Client: My target is a helix-turn-helix transcriptional regulator from Lactobacillaceae: MKINDILTRELKDPKFAEAYHADKEKSASALALYHTREEAGLTQADLAERANVPQSTIARIERGDNVTFDKLAEIAHAMGKTIKIEFTQ

The starting antibody Fv, numbered sequentially along each chain, is: VH: EVQLVESGGGLVKPGGSLRLSCAASGYTVSDYYTHWVRQAPGKGLEWIGYIHAKLDDIHYNEKFKTRFTISVDKAKNSAYLQMNSLRAEDTAVYYCTRADKATKTLLYWGQGTLVTVSS VL: DIQMTQSPSSLSASVGDRVTITCRASEDVDLDLAWYQQKPGKVPKLLIYDADKLQTGVPSRFSGTGSGTDYTLTISSLQPEDVATYFCQQNSGGTYTFGQGTKLEIK

Predicted complex (target, then binder):
């Protein structure tokens, strides 16, 4: 069973849908950072050192906490990456 | 034991130049962020900039970027602050500090060296 | 560069008082905020990091809170040895900027 099939069923509830869409964007940032950092072979401590941010900042973002776009861009730059924003349906 | 000792302060005339030294011991200076911070007599703390020599990461407070330069001499395990075109308002105690690796806060401080810019 | 504004610039309080010092950033610093204490004639000492984490060896009467652009240092019961100037400092965005300081005195 695909995760999208489960989500399609649950997204029929308007309150669930609103919470999911807010949480989904936070989760996407968290997953993107986690995967990009792991692909670069960096620990959270390594990335924090490169980006000159507290290690706790990396941990908060990968946990799904809010982050400013500017902070995320700094961290991406420390990995030699840029951020591409796409608005999708 | 982590220690930082500033030196090279003194009296200099306006328009002059001065190079401050920060001798580090108990750690390898090029592996950490080293910051320079100053404090004018009776005034607050003012961040000047930092360097991480191993990462080649150098950044300045825009106020000082054109006149001040931070560097590291790995062989001497030392950081430096080169100050040019000095003005009376640059009169201050100058500190070097080492950031904590995890928190990036300014945890280790030297005793400071006094720079006086006066005619 | 991110600007940090402290309030008040100075204050006088009695032993045992609850003291509150505020710090406002010109933009969101994402909890990357520290508080320092500088006693007369001494070098600055770290009190709080990550907005609300107490540094090792700092008395528990000190606490920090806040988010976004607004942060607060609280001393729950002022002691005579807390006479000092207090500075907030952001370490967000690749720069380190200090507030102008708050001078705390005992009445």
């Amino acid at each position: 069973m695909k995760i999208n099939d489960i989500l399609t069923r649950e997204l029929k509830d308007p309150k669930f849908a609103e919470a999911y869409h807010a949480d989904k964007e936070k989760s996407a940032s968290a997953l993107a950072l986690y995967h990009t950092r792991e692909e670069a072979g960096l620990t959270q401590a390594d990335l924090a050192e490169r980006a000159n941010v507290p290690q706790s900042t990396i941990a908060r973002i990968e946990r799904g906490d809010n982050v400013t776009f500017d902070k995320l861009a700094e961290i991406a730059h420390a990995m030699g990456k840029t951020i591409k924003i796409e608005f999708t349906q | 034991e982590v220690q930082l000792v500033e030196s090279g302060g003194g009296l200099v005339k306006p328009g002059g130049s001065l190079r401050l030294s920060c001798a580090a011991s108990g750690y390898t200076v090029s592996d950490y962020y080293t910051h320079w911070v100053r404090q004018a007599p009776g005034k607050g703390l003012e961040w000047i900039g930092y360097i991480h020599a191993k990462l080649d990461d150098i950044h300045y407070n825009e106020k000082f970027k054109t006149r001040f330069t931070i560097s590291v001499d790995k062989a001497k395990n030392s950081a430096y602050l080169q100050m040019n075109s000095l003005r009376a308002e640059d009169t201050a105690v100058y500190y070097c500090t080492r950031a904590d690796k995890a928190t990036k806060t300014l945890l280790y401080w030297g005793q400071g060296t006094l720079v006086t810019v006066s005619s | 560069d991110i600007q940090m504004t402290q309030s008040p610039s100075s204050l006088s309080a009695s032993v045992g008082d609850r003291v509150t010092i505020t710090c406002r950033a010109s933009e969101d610093v994402d909890l990357d905020l520290a508080w320092y204490q500088q006693k007369p004639g001494k070098v600055p000492k770290l009190l709080i990091y990550d907005a609300d984490k107490l540094q090792t060896g700092v008395p528990s009467r000190f606490s920090g809170t806040g988010s976004g652009t607004d942060y607060t240092l609280t001393i729950s019961s002022l002691q005579p040895e807390d006479v000092a100037t207090y500075f907030c400092q952001q370490n967000s965005g690749g720069t380190y900027t200090f507030g102008q300081g708050t001078k705390l005195e005992i009445k």

Consultant: The structures and binding effects here, however plausible, are computed rather than measured.

Client: What is your verdict on phenylalanine in place of heavy Leu55: help, hindrance or neither?

Consultant: A predicted hindrance. Both side chains rest against target Glu49 and Arg50, so the ring finds no new partner. The contacts don't explain the loss.

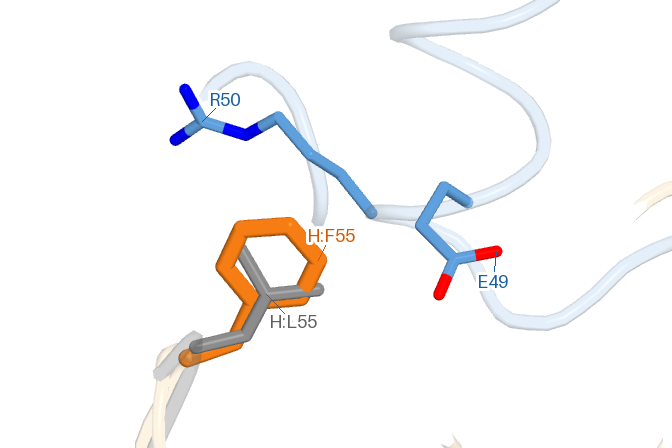
Phenylalanine replaces heavy Leu55 near target Glu49 and Arg50, with the old side chain gray, the new orange and target residues blue. The close-ups each come from a single predicted structure, whose polar contacts are dashed; a bond that most other predictions lack is treated as absent in the text.

Client: True or false: the variant with leucine and histidine in place of light Gly93 and Gly94 binds less tightly than the running best.

Consultant: False; it is predicted to bind more tightly, and becomes the running best. Leucine trades glycine's backbone hydrogen bond to target Glu74 for packing along the target's helical Asp70, Lys71 and Glu74. Histidine hydrogen-bonds to Glu74, which Gly94 only grazed. Filling this CDR-L3 space probably helps, though neither substitution earns separate credit.

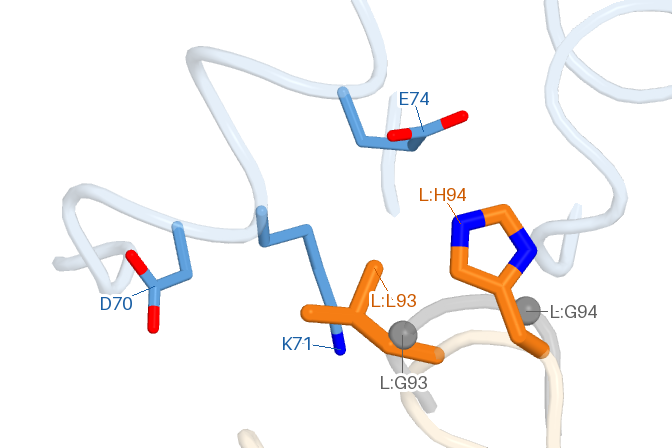
Light Leu93 and His94 replace glycines near target Asp70, Lys71 and Glu74.

Client: Any benefit from phenylalanine in place of light Asp30, with isoleucine for light Leu93?

Consultant: None; they are a predicted liability. Phenylalanine touches a broad target patch, including Ile61 and Val67, but forfeits aspartate's hydrogen bonds to target Thr68 and salt bridge to target Lys71. Isoleucine loses target Glu74. Either change could be responsible.

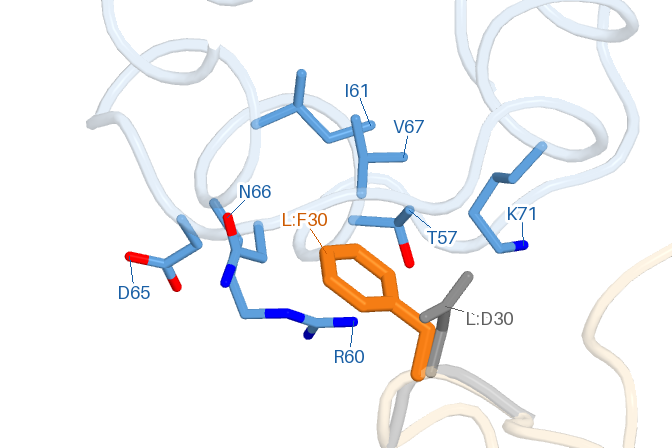
Phenylalanine replaces light Asp30 among target Thr57, Arg60, Ile61, Val67 and Lys71.

Client: Explain what tryptophan in place of light Asp32 does to binding.

Consultant: It severely impairs predicted binding, and no reliable bound arrangement emerges. Aspartate hydrogen-bonds to target Thr57 and pairs with target Arg60 and Lys71. A bulky, neutral ring presumably suits these positive neighbours poorly.

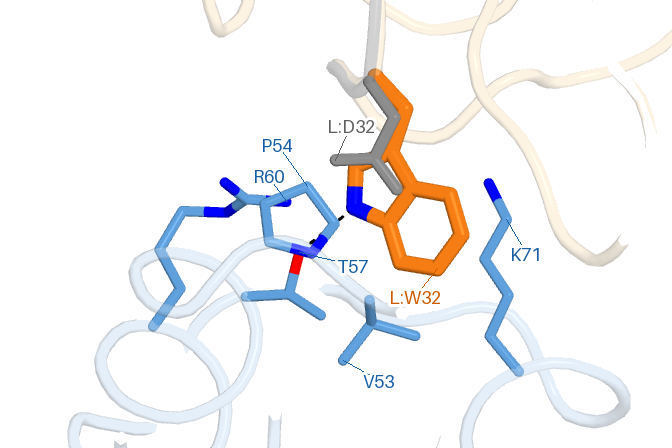
Tryptophan replaces light Asp32 near target Thr57, Arg60 and Lys71.

Client: How do you judge asparagine in place of light Asp28, with glutamine for light Leu93?

Consultant: A hindrance, by prediction. Asparagine still meets target Thr68, but glutamine keeps only target Glu74, giving up Asp70 and Lys71. Thinner packing may be the cost, though the charge lost at light 28 could also matter.

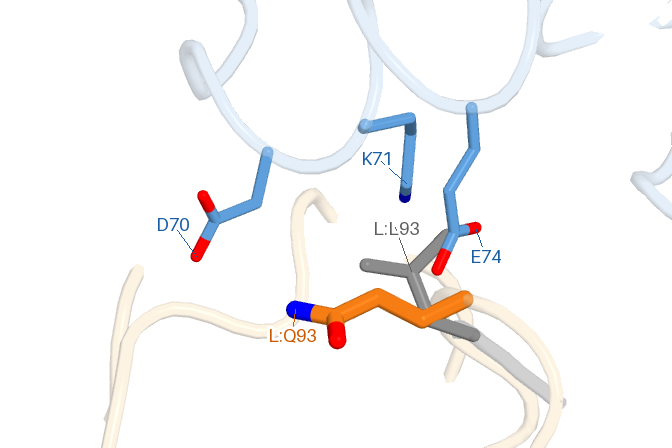
Glutamine replaces light Leu93 near target Asp70, Lys71 and Glu74.

Client: True or false: glycine in place of light Leu31 weakens binding.

Consultant: True, in the model. Leucine leans on target Arg60, while glycine makes no lasting contact. It may also loosen CDR-L1 between two contacting aspartates.

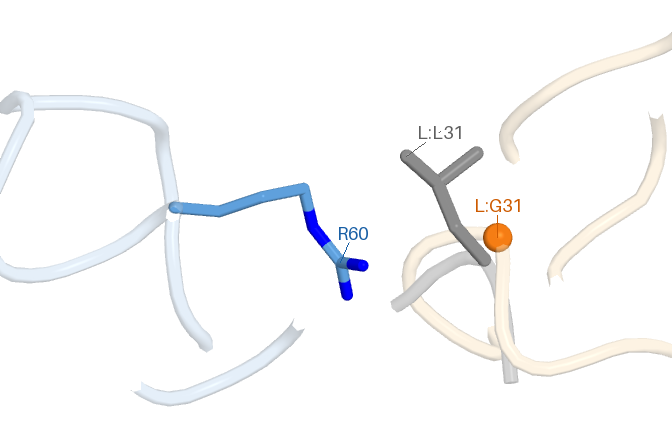
Glycine replaces light Leu31 beside target Arg60.

Client: Any gain from glutamate in place of light Asp28?

Consultant: No predicted benefit, no harm. Both acids lie against target Thr68, so the extra length seems tolerated. Aspartate stays.

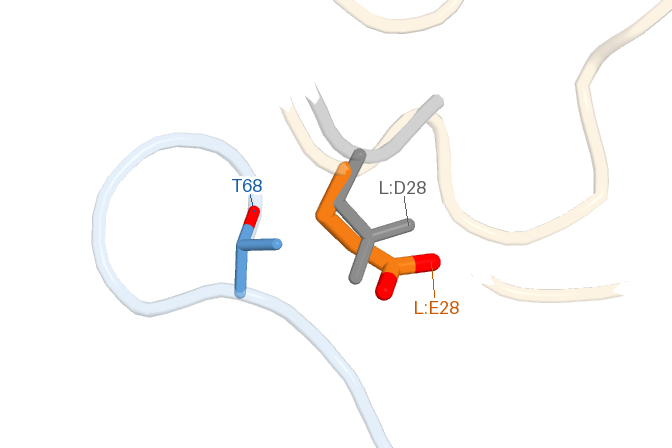
Glutamate replaces light Asp28 beside target Thr68.

Client: What does histidine in place of heavy Tyr33 do, with asparagine for heavy Thr103?

Consultant: The pair enhances predicted binding and is carried forward. Histidine keeps tyrosine's packing against target Glu49 and Asn52, but hydrogen-bonds to Asn52 instead of Glu49's backbone. Light Tyr96 also gains a bond to Asn52. Heavy 103 only brushes target Pro54 either way, so histidine is the likelier contributor, though it isn't tested alone.

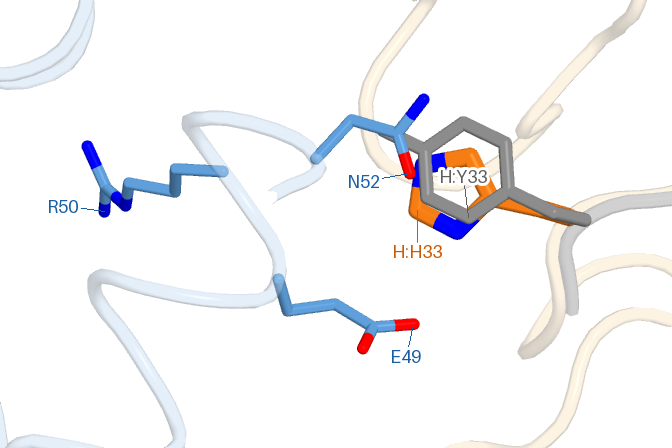
Histidine replaces heavy Tyr33 near target Glu49, Arg50 and Asn52.

Client: Your verdict on lysine in place of heavy Ala102, with threonine back for heavy Asn103?

Consultant: Neither help nor hindrance is predicted, so the running best stands. Heavy 102 bonds to target Gln55 backbone to backbone, which either residue can do, and heavy 103 remains at the fringe.

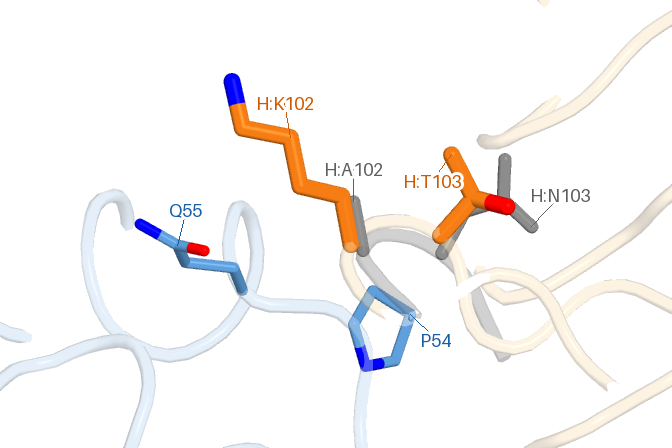
Heavy Lys102 and Thr103 replace alanine and asparagine near target Pro54 and Gln55.

Client: True or false: tryptophan in place of heavy Tyr50, with valine for light Asp28, loosens binding.

Consultant: True, as modelled. Tryptophan still touches target Asn52 but loses tyrosine's hydrogen bond to it. Valine keeps contact with target Thr68 but drops the charge. Either loss might count.

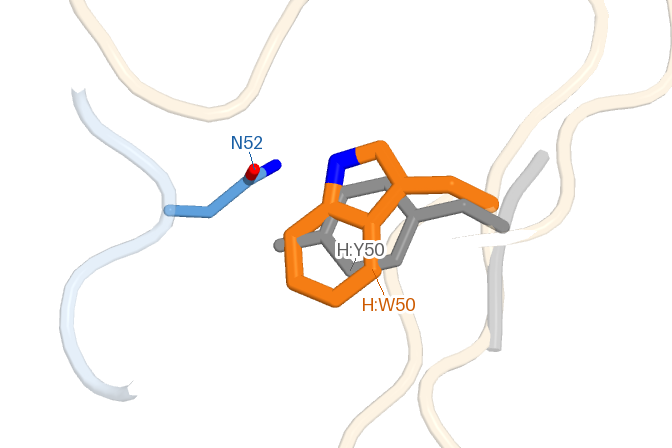
Tryptophan replaces heavy Tyr50 beside target Asn52.

Client: Any benefit from phenylalanine in place of light Asn91?

Consultant: Yes, a predicted benefit, giving a new running best. Asparagine scarcely reaches target Pro54, whereas phenylalanine settles against it, and aromatic rings pair well with proline. That apparently outweighs lost hydrogen bonds from light Ser92 to target Lys71 and light Tyr96 to target Asn52.

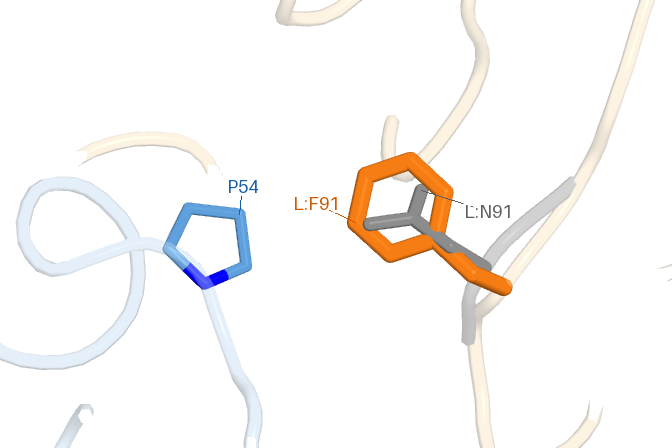
Phenylalanine replaces light Asn91 beside target Pro54.

Client: Explain the effect of asparagine in place of light Asp32, with valine for light Leu93.

Consultant: They impair predicted binding. Asparagine touches target Pro54, but light 32 and light Asp30 both lose their salt bridges to target Lys71. The shorter valine reaches only target Asp70. The two effects can't be separated.

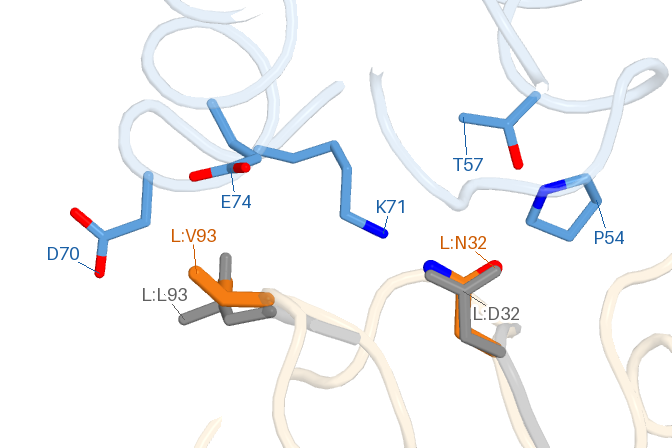
Light Val93 and Asn32 replace leucine and aspartate near target Pro54, Asp70, Lys71 and Glu74.

Client: Help or hindrance: serine in place of heavy Tyr50, with phenylalanine for light Asp28?

Consultant: A large predicted hindrance, leaving no trustworthy docking. Serine is probably too short to replace tyrosine's hold on target Asn52, but the ring introduced near target Thr68 may share the blame.

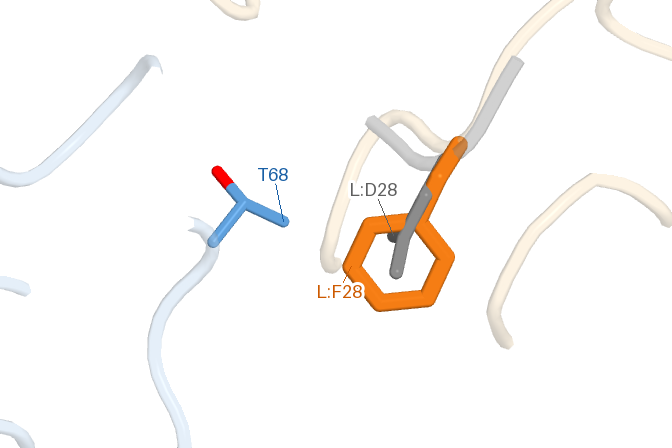
Phenylalanine replaces light Asp28 beside target Thr68.

Client: True or false: leucine in place of heavy His33 weakens binding.

Consultant: True, and the predicted drop is large. Histidine sits against target Glu49 and Asn52; leucine hardly meets Asn52 alone. Heavy Tyr50, His52 and Leu55 lose packing too, suggesting that a flat, polar ring here supports the whole cluster.

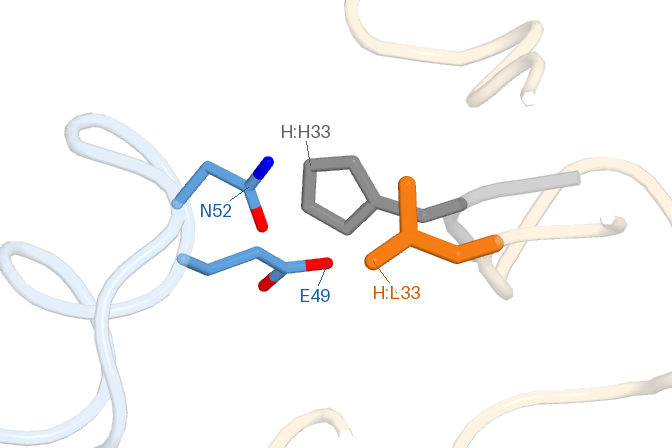
Leucine replaces heavy His33 near target Glu49 and Asn52.

Client: Any benefit from tyrosine in place of light Asp32?

Consultant: None; it is a major predicted liability. Tyrosine contacts target Pro54, Thr57 and Lys71, even hydrogen-bonding to Thr57. Yet both salt bridges to Lys71 vanish, as does light Asp50's bond to target Ser56. Every replacement here removes the negative charge, which seems to matter more than added contact.

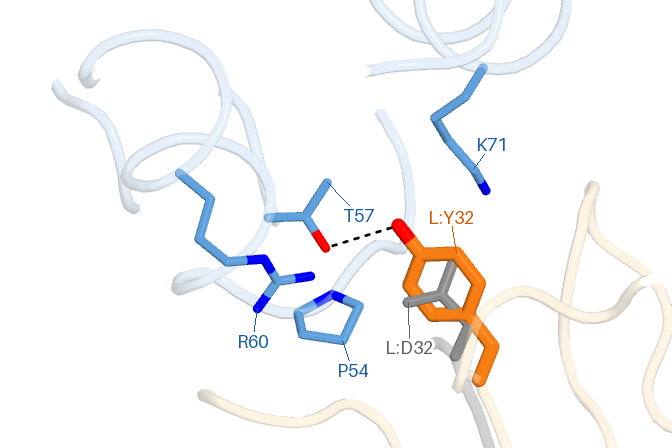
Tyrosine replaces light Asp32 near target Pro54, Thr57, Arg60 and Lys71.

Client: Which design comes out best?

Consultant: The one carrying heavy His33 and Asn103 with light Phe91, Leu93 and His94. It is predicted to bind far better than the start, with moderate confidence in the interface: VH: EVQLVESGGGLVKPGGSLRLSCAASGYTVSDYHTHWVRQAPGKGLEWIGYIHAKLDDIHYNEKFKTRFTISVDKAKNSAYLQMNSLRAEDTAVYYCTRADKANKTLLYWGQGTLVTVSS VL: DIQMTQSPSSLSASVGDRVTITCRASEDVDLDLAWYQQKPGKVPKLLIYDADKLQTGVPSRFSGTGSGTDYTLTISSLQPEDVATYFCQQFSLHTYTFGQGTKLEIK

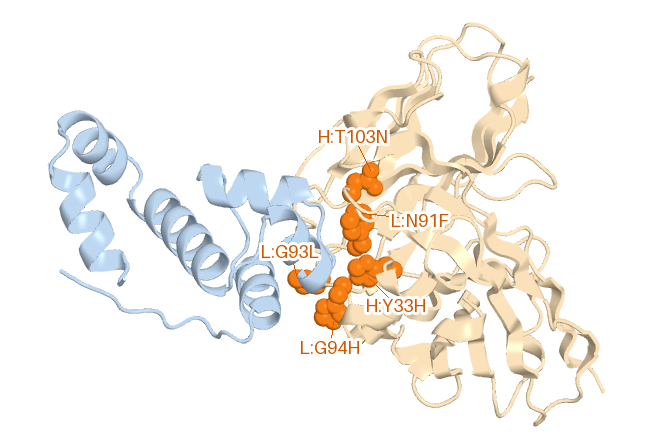
The final complex shows the target in pale blue, the binder in pale orange and the changed side chains as orange spheres.

Client: What does this target want from a binder?

Consultant: Around target Glu49 and Asn52, the predictions favor polar rings at heavy 33 and 50, alongside the untested heavy His52 and the salt bridges from heavy Lys101 and Lys104. Target Pro54 suits an aromatic at light 91, and target Lys71 suits aspartates at light 30 and 32. The target helix bearing Asp70 and Glu74 suits leucine at light 93 with histidine at light 94. Light 28 tolerates either acid, and heavy 102 and 103 appear forgiving. The predictions argue against removing light Asp32's charge, especially for a large ring, and against leucine at heavy 33, phenylalanine at heavy 55 or glycine at light 31.